The starting design was a 119-residue nanobody modeled against a PilT protein domain protein from Virgisporangium ochraceum. Every structure and outcome described here was computed, and none has been tested experimentally.

Target: MSVLVLDTSAIVAFTQGSVDVGEPIAEVRDSGGTILVPVVCVVEAARTVDAAMLHLLTEHPACELVPLTGNEWPMAATTTLMLGRLDLATSLMAAASRGGFVLTGEPLAYGALGEDVVISLGA

Starting nanobody: QVQLVESGGGLVQPGGSLRLSCAASGFLVLIADMYWVRQAPGKGPEWLSHMRAGSSKKKYTDSVKGRFTISRDNAKNTLYLQMNSLKPDDTAVYYCVANFPALGDVLYWGQGTQVTVSS

Modelled complex:
Amino acid sequence: MSVLVLDTSAIVAFTQGSVDVGEPIAEVRDSGGTILVPVVCVVEAARTVDAAMLHLLTEHPACELVPLTGNEWPMAATTTLMLGRLDLATSLMAAASRGGFVLTGEPLAYGALGEDVVISLGA
Amino acid sequence: QVQLVESGGGLVQPGGSLRLSCAASGFLVLIADMYWVRQAPGKGPEWLSHMRAGSSKKKYTDSVKGRFTISRDNAKNTLYLQMNSLKPDDTAVYYCVANFPALGDVLYWGQGTQVTVSS
Repeated sequence: MSVLVLDTSAIVAFTQGSVDVGEPIAEVRDSGGTILVPVVCVVEAARTVDAAMLHLLTEHPACELVPLTGNEWPMAATTTLMLGRLDLATSLMAAASRGGFVLTGEPLAYGALGEDVVISLGA
Repeated sequence: QVQLVESGGGLVQPGGSLRLSCAASGFLVLIADMYWVRQAPGKGPEWLSHMRAGSSKKKYTDSVKGRFTISRDNAKNTLYLQMNSLKPDDTAVYYCVANFPALGDVLYWGQGTQVTVSS
């Protein structure tokens, strides 16, 4: 079973109709896998993307919304210190805990930490 | 908040095997350089093996290469050391260590677990 996490940039690309996101999503669905959508990444995407488009993703039956819960604050804090952004931290946390990969349009933002777990859009 | 807890040590005969575990809390093992270090009585620390943050590559010192295997399970947030073909010289307290080089090489040590290899 495959697990794919959409970070902020992947969410934005999805709402813009990008085939670079659509095709991996379809492949994961077809294999019986799961698409994870971190809530913090949705919140960040909402700064620039219409809520109607975000609802198409978050209400999709193949997608699982992943919250940042209160007891996760120490792990989120340490991961954010290493990455510089909370939204990317929640993506990396979701991928690590579920044994999956992060799909992103900004792979350089993860640096060396993404070597084994980050996939670039269009790759 | 950062904690490392080792387990799996004990008494074993020469040629035997043990599997050490290091459970991490407060950070993802994926984001830290993770090490196994041992210290025998009266000796300095010996840095045995490590996995760098974000990488599956494994490194070993010559004295354990081929006998010990480091591994990381991100979903369990745990680092492991499989120790095979144990020798009396392997008798030591074994520590799990996390290093955060982006934060100025901050080191966190576990409490250690005793391994004793005796015939």

Residues are numbered sequentially along each chain, without an antibody numbering scheme. The binder's CDR1 lay on a largely hydrophobic, helical face of the target, with Phe27, Leu28, Leu30 and Ile31 supplying most of the packing. In CDR2, Gly54 and Ser56 hydrogen-bonded to Asp116 in a target loop, while Ala102 of CDR3 rested on target Met82. Each trial made replacements in the binder and was compared with the parent, the best design up to that point.

## Trial 1: S55T

Ser55 in CDR2 only grazed target Glu115 and Asp116. Against the parent, S55T was predicted to leave binding essentially unchanged. Threonine kept the hydroxyl and the same glancing contacts, so its extra methyl apparently contributed little. Ser55 stayed.

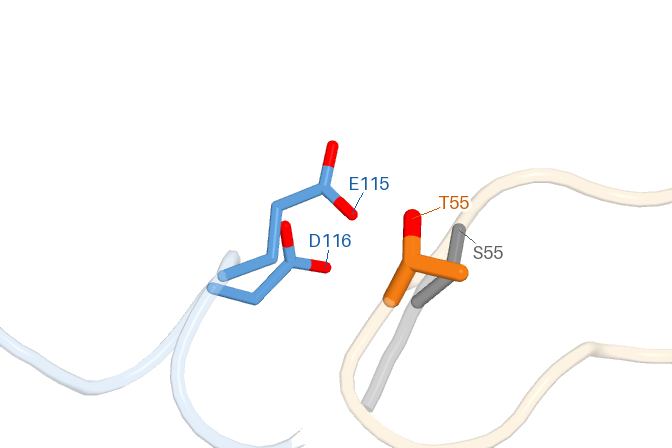
S55T near target Glu115 and Asp116, with the old side chain gray, the new one orange and target residues blue. Dashes in these pictures mark polar contacts in a single prediction; a bond that most other predictions lack is treated as absent in the text.

## Trial 2: F27W

Phe27 in CDR1 packed against target Thr78. When F27W was modeled, the complex was about as stable as before. The larger ring still lay on Thr78, and elsewhere binder Lys57 gained a salt bridge to target Glu115, without net benefit. Phe27 was retained.

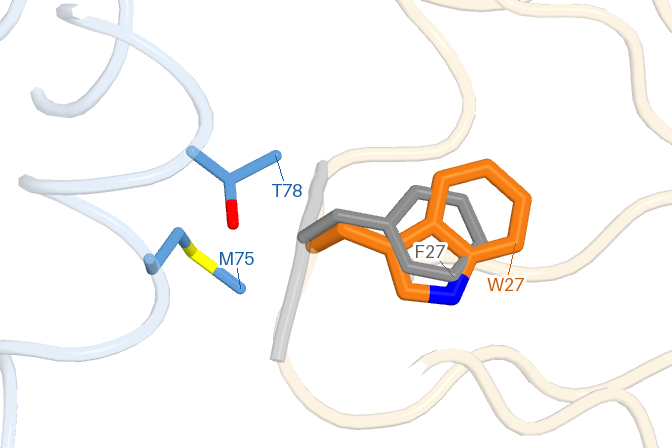
F27W with target Met75 and Thr78.

## Trial 3: I31Y

Ile31 in CDR1 nestled among target Thr78, Thr79, Met82 and Leu113. The binder bearing I31Y was predicted to underperform the parent badly and could not be placed reliably. A long, rigid phenol probably did not fit a hollow suited to a compact aliphatic group.

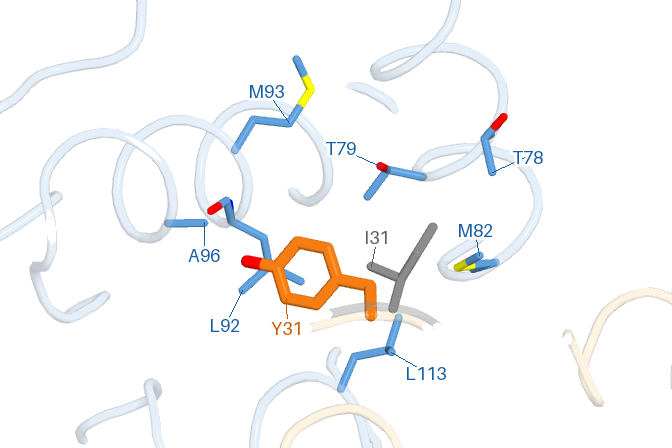
I31Y amid target residues including Thr78, Thr79, Met82 and Leu113.

## Trial 4: L28G+I31D

Leu28 contacted target Met75, Met93 and Ala96, near the site occupied by Ile31. L28G+I31D yielded a binder predicted to grip far less firmly, with no trustworthy pose. Removing one hydrophobic side chain and putting a charge in place of another could each have been costly, but their effects were not separated.

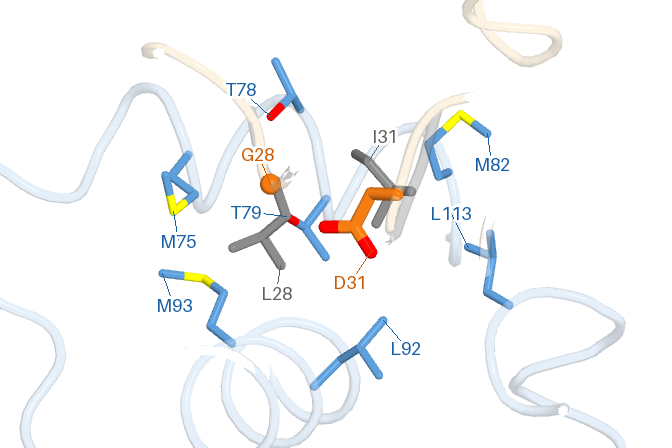
L28G+I31D laid onto the parent's pose, with target residues including Met75, Met82, Met93 and Leu113.

## Trial 5: P101V

Pro101 in CDR3 had no persistent contact with the target. P101V was a predicted gain for binding and was carried forward. Valine made no lasting contact either, so the benefit may have been indirect: releasing proline's backbone constraint could have let the neighboring residues settle better.

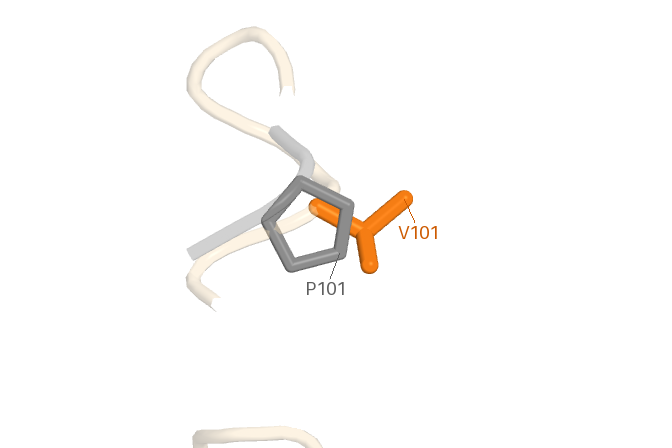
P101V, with no target residue close enough to be drawn.

## Trial 6: S55Y+L103R

In the new parent, Ser55 hydrogen-bonded to target Glu115, and Leu103 in CDR3 packed against target Leu81 and Met82. S55Y+L103R was predicted to make a much poorer binder, whose placement was uncertain. Tyrosine may have crowded CDR2, or arginine may have suited the nonpolar patch badly.

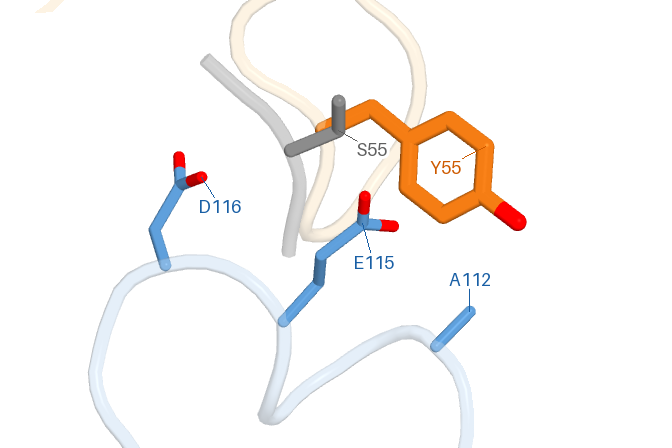
S55Y with target Ala112, Glu115 and Asp116.

## Trial 7: F100W

Phe100 in CDR3 brushed target Met82. When F100W was modeled, the complex was greatly destabilized. Yet tryptophan packed against both Thr78 and Met82, so the contacts did not explain the loss. Touching more of the target did not ensure a better design.

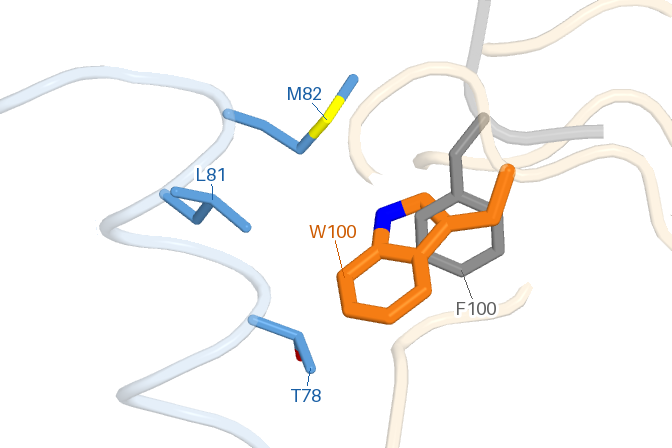
F100W with target Thr78, Leu81 and Met82.

## Trial 8: L103Y

Leu103 lay across target Leu81 and Met82. The binder bearing L103Y underperformed the parent in the prediction. Tyrosine kept the contact with Leu81 but lost Met82, suggesting that branched leucine matched this patch better than a flat ring did.

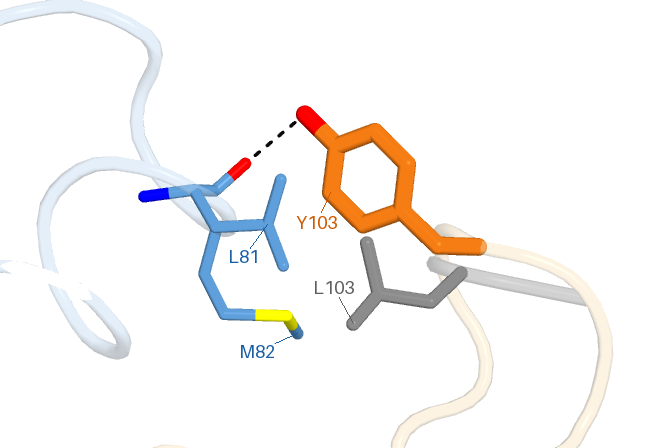
L103Y with target Leu81 and Met82.

## Trial 9: G54A

Gly54 in CDR2 shared a main-chain hydrogen bond with target Asp116. G54A yielded a far weaker predicted grip and no dependable pose. Such a close backbone approach may have left no room for even a methyl group, or required a conformation that favors glycine.

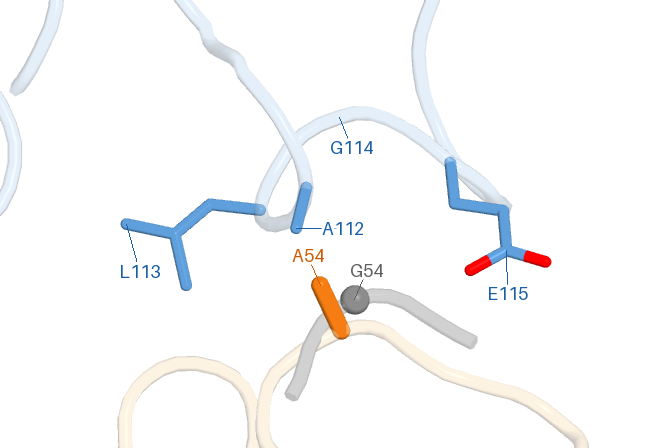
G54A beside target Ala112, Leu113, Gly114 and Glu115.

## Trial 10: A102D

Ala102 rested on target Met82. A102D made no appreciable difference to predicted binding. Aspartate preserved the contact, suggesting that this position was exposed enough to tolerate a charge. The parent kept alanine.

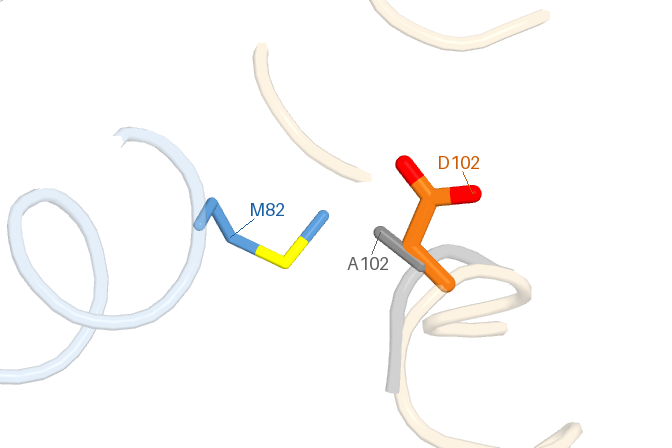
A102D with target Met82.

## Trial 11: A53L

Ala53 in CDR2 lightly touched target Ala112 and Leu113. Against the parent, A53L was predicted to leave a much poorer binder, with no well-defined position on the target. Although the neighbors were hydrophobic, there was probably too little space for leucine.

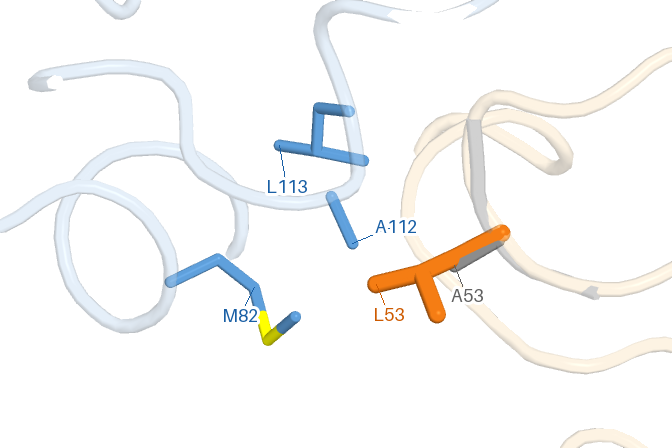
A53L with target Met82, Ala112 and Leu113.

## Trial 12: G54Q

Gly54 still paired with the backbone of target Asp116. When G54Q was modeled, the complex was severely destabilized and its arrangement became uncertain. A flexible polar side chain fared as alanine had, consistent with a need for glycine itself.

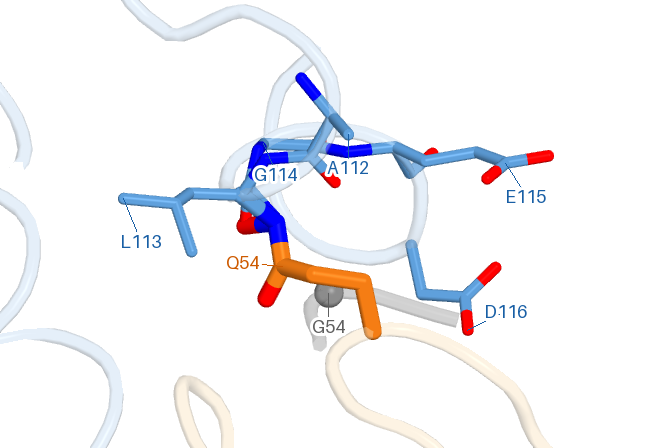
G54Q beside target residues Ala112 through Asp116.

## Trial 13: A53W+S56H

In this parent, Ala53 skimmed target Ala112 and Leu113, and Ser56 made only slight contact with target Asp116. The binder bearing A53W+S56H was predicted to fall far short of the parent and lacked a reliable pose. Crowding at position 53 would agree with the A53L result, although histidine's share remained unknown.

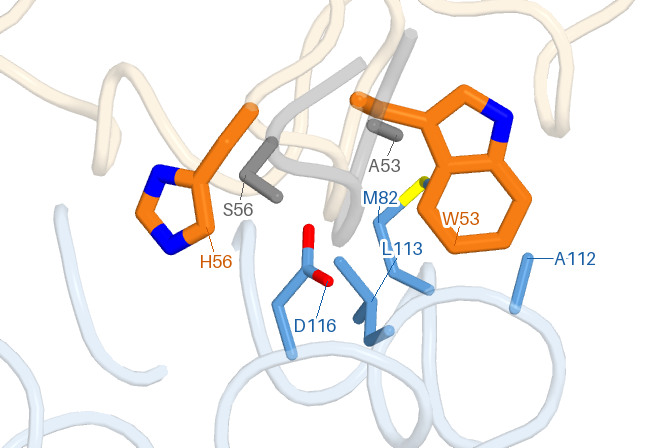
A53W+S56H with target Met82, Ala112, Leu113 and Asp116.

## Trial 14: L30V+G54D

Leu30 in CDR1 packed against target Leu92 and Val117, while Gly54 bonded to Asp116. L30V+G54D yielded a binder expected to hold much less firmly, and no convincing pose emerged. Losing glycine could have sufficed, given the earlier trials, so little could be concluded about the shorter valine.

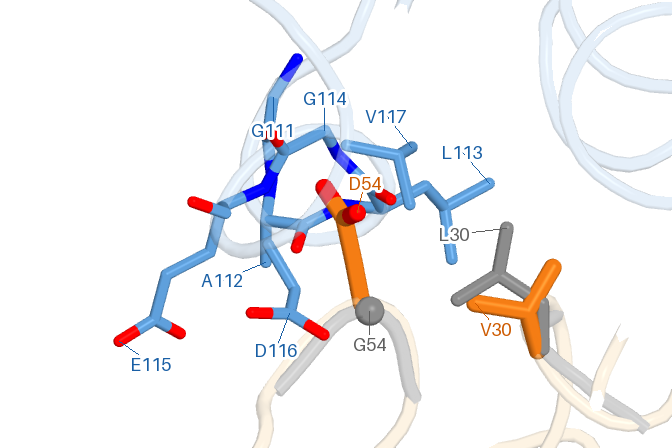
L30V+G54D laid onto the parent's pose, with target residues Gly111 through Val117.

## Trial 15: K58T

Lys58 in CDR2 made no sustained contact with the target. K58T was a gain for predicted binding and joined P101V in the parent. Threonine also stayed clear of the target, so the contacts offered no explanation. Its preference for β-strands might have steadied the base of the loop.

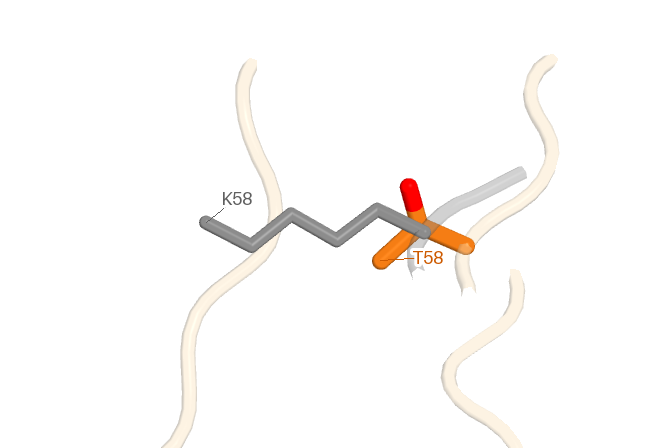
K58T, with no target residue near enough to be shown.

## Trial 16: G26N+A102K

Gly26 in CDR1 hydrogen-bonded through its backbone to target Thr78, and Ala102 touched target Met82. Against the parent, G26N+A102K was predicted to give a better binder, and both replacements were kept.

Asn26 preserved the bond to Thr78 and added packing against target Pro74. Lys102 packed on Met82 and hydrogen-bonded to its backbone, as a long aliphatic chain with a polar tip can. These additions may have outweighed the loss of binder Ile31's contact with target Leu113, but neither replacement could be credited alone.

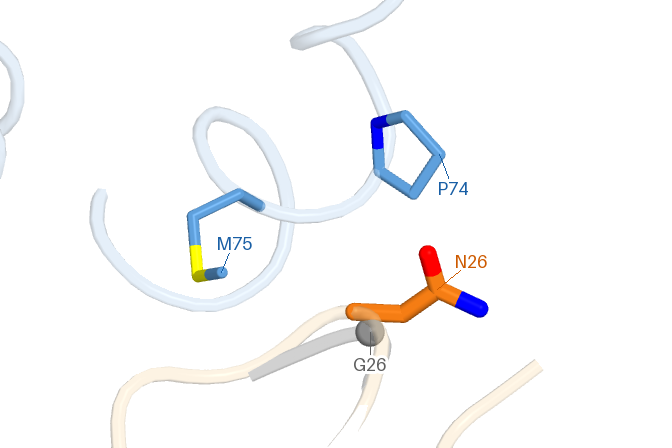
G26N with target Pro74 and Met75.

## Trial 17: G54Y

Gly54 retained its main-chain bond to target Asp116. When G54Y was modeled, the complex was strongly destabilized and the binder had no credible placement. Small, polar and aromatic replacements had now all fared alike, again suggesting that the site could not accommodate a side chain.

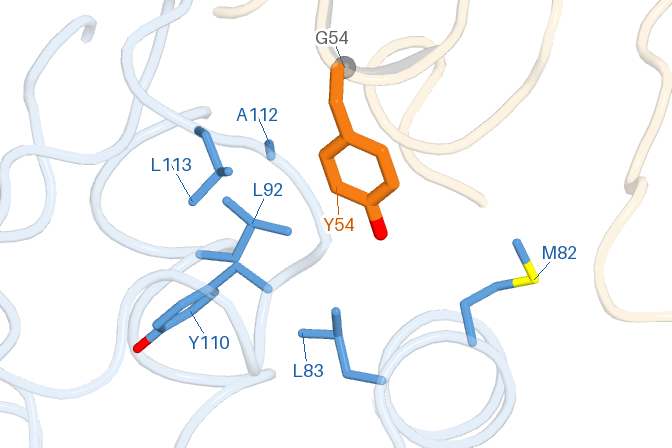
G54Y amid target residues including Met82, Leu92, Ala112 and Leu113.

## What the target favored

The best design carried G26N+K58T+P101V+A102K. It was predicted to bind far better than the starting nanobody, although confidence in its interface was only moderate.

Final nanobody: QVQLVESGGGLVQPGGSLRLSCAASNFLVLIADMYWVRQAPGKGPEWLSHMRAGSSKTKYTDSVKGRFTISRDNAKNTLYLQMNSLKPDDTAVYYCVANFVKLGDVLYWGQGTQVTVSS

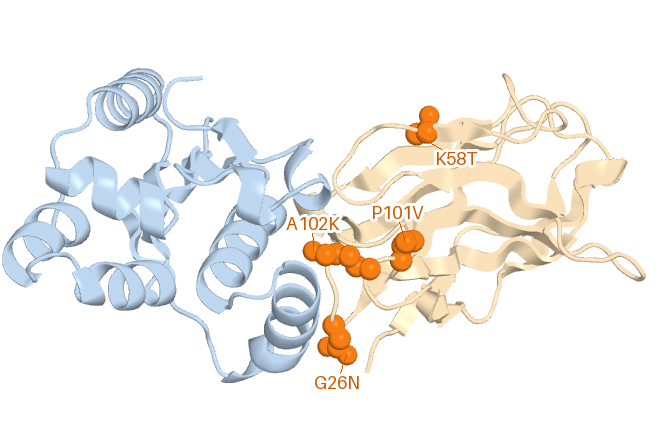
The whole final complex, with the target pale blue, the binder pale orange and side chains that differ from the start shown as orange spheres.

The predictions favored aliphatic side chains against the target's helices: binder Leu28 on Met75, Met93 and Ala96, Leu30 on Leu92 and Val117, Ile31 on Met82, and Leu103 on Leu81 and Met82. Phe27 lay on target Thr78, where tryptophan did about as well, whereas the binder's position 100, against Met82, clearly preferred phenylalanine.

At the target's acidic loop, the predictions favored glycine at binder position 54 and a small residue at 53. Polar binder residues surrounded this close approach, with Ser56 hydrogen-bonding to Asp116, Lys57 forming a salt bridge to Glu115 and framework Arg72 forming another to Asp116. Framework Asn74 and Ala75 also engaged target Ala96.

The predicted gains came from Asn26 and Lys102, tested together, and from Thr58 and Val101, which had no lasting target contact. The models therefore favored keeping the hydrophobic center and adjusting its surroundings, while avoiding tyrosine at 31 or 103, tryptophan at 100, bulk at 53 and any side chain at 54.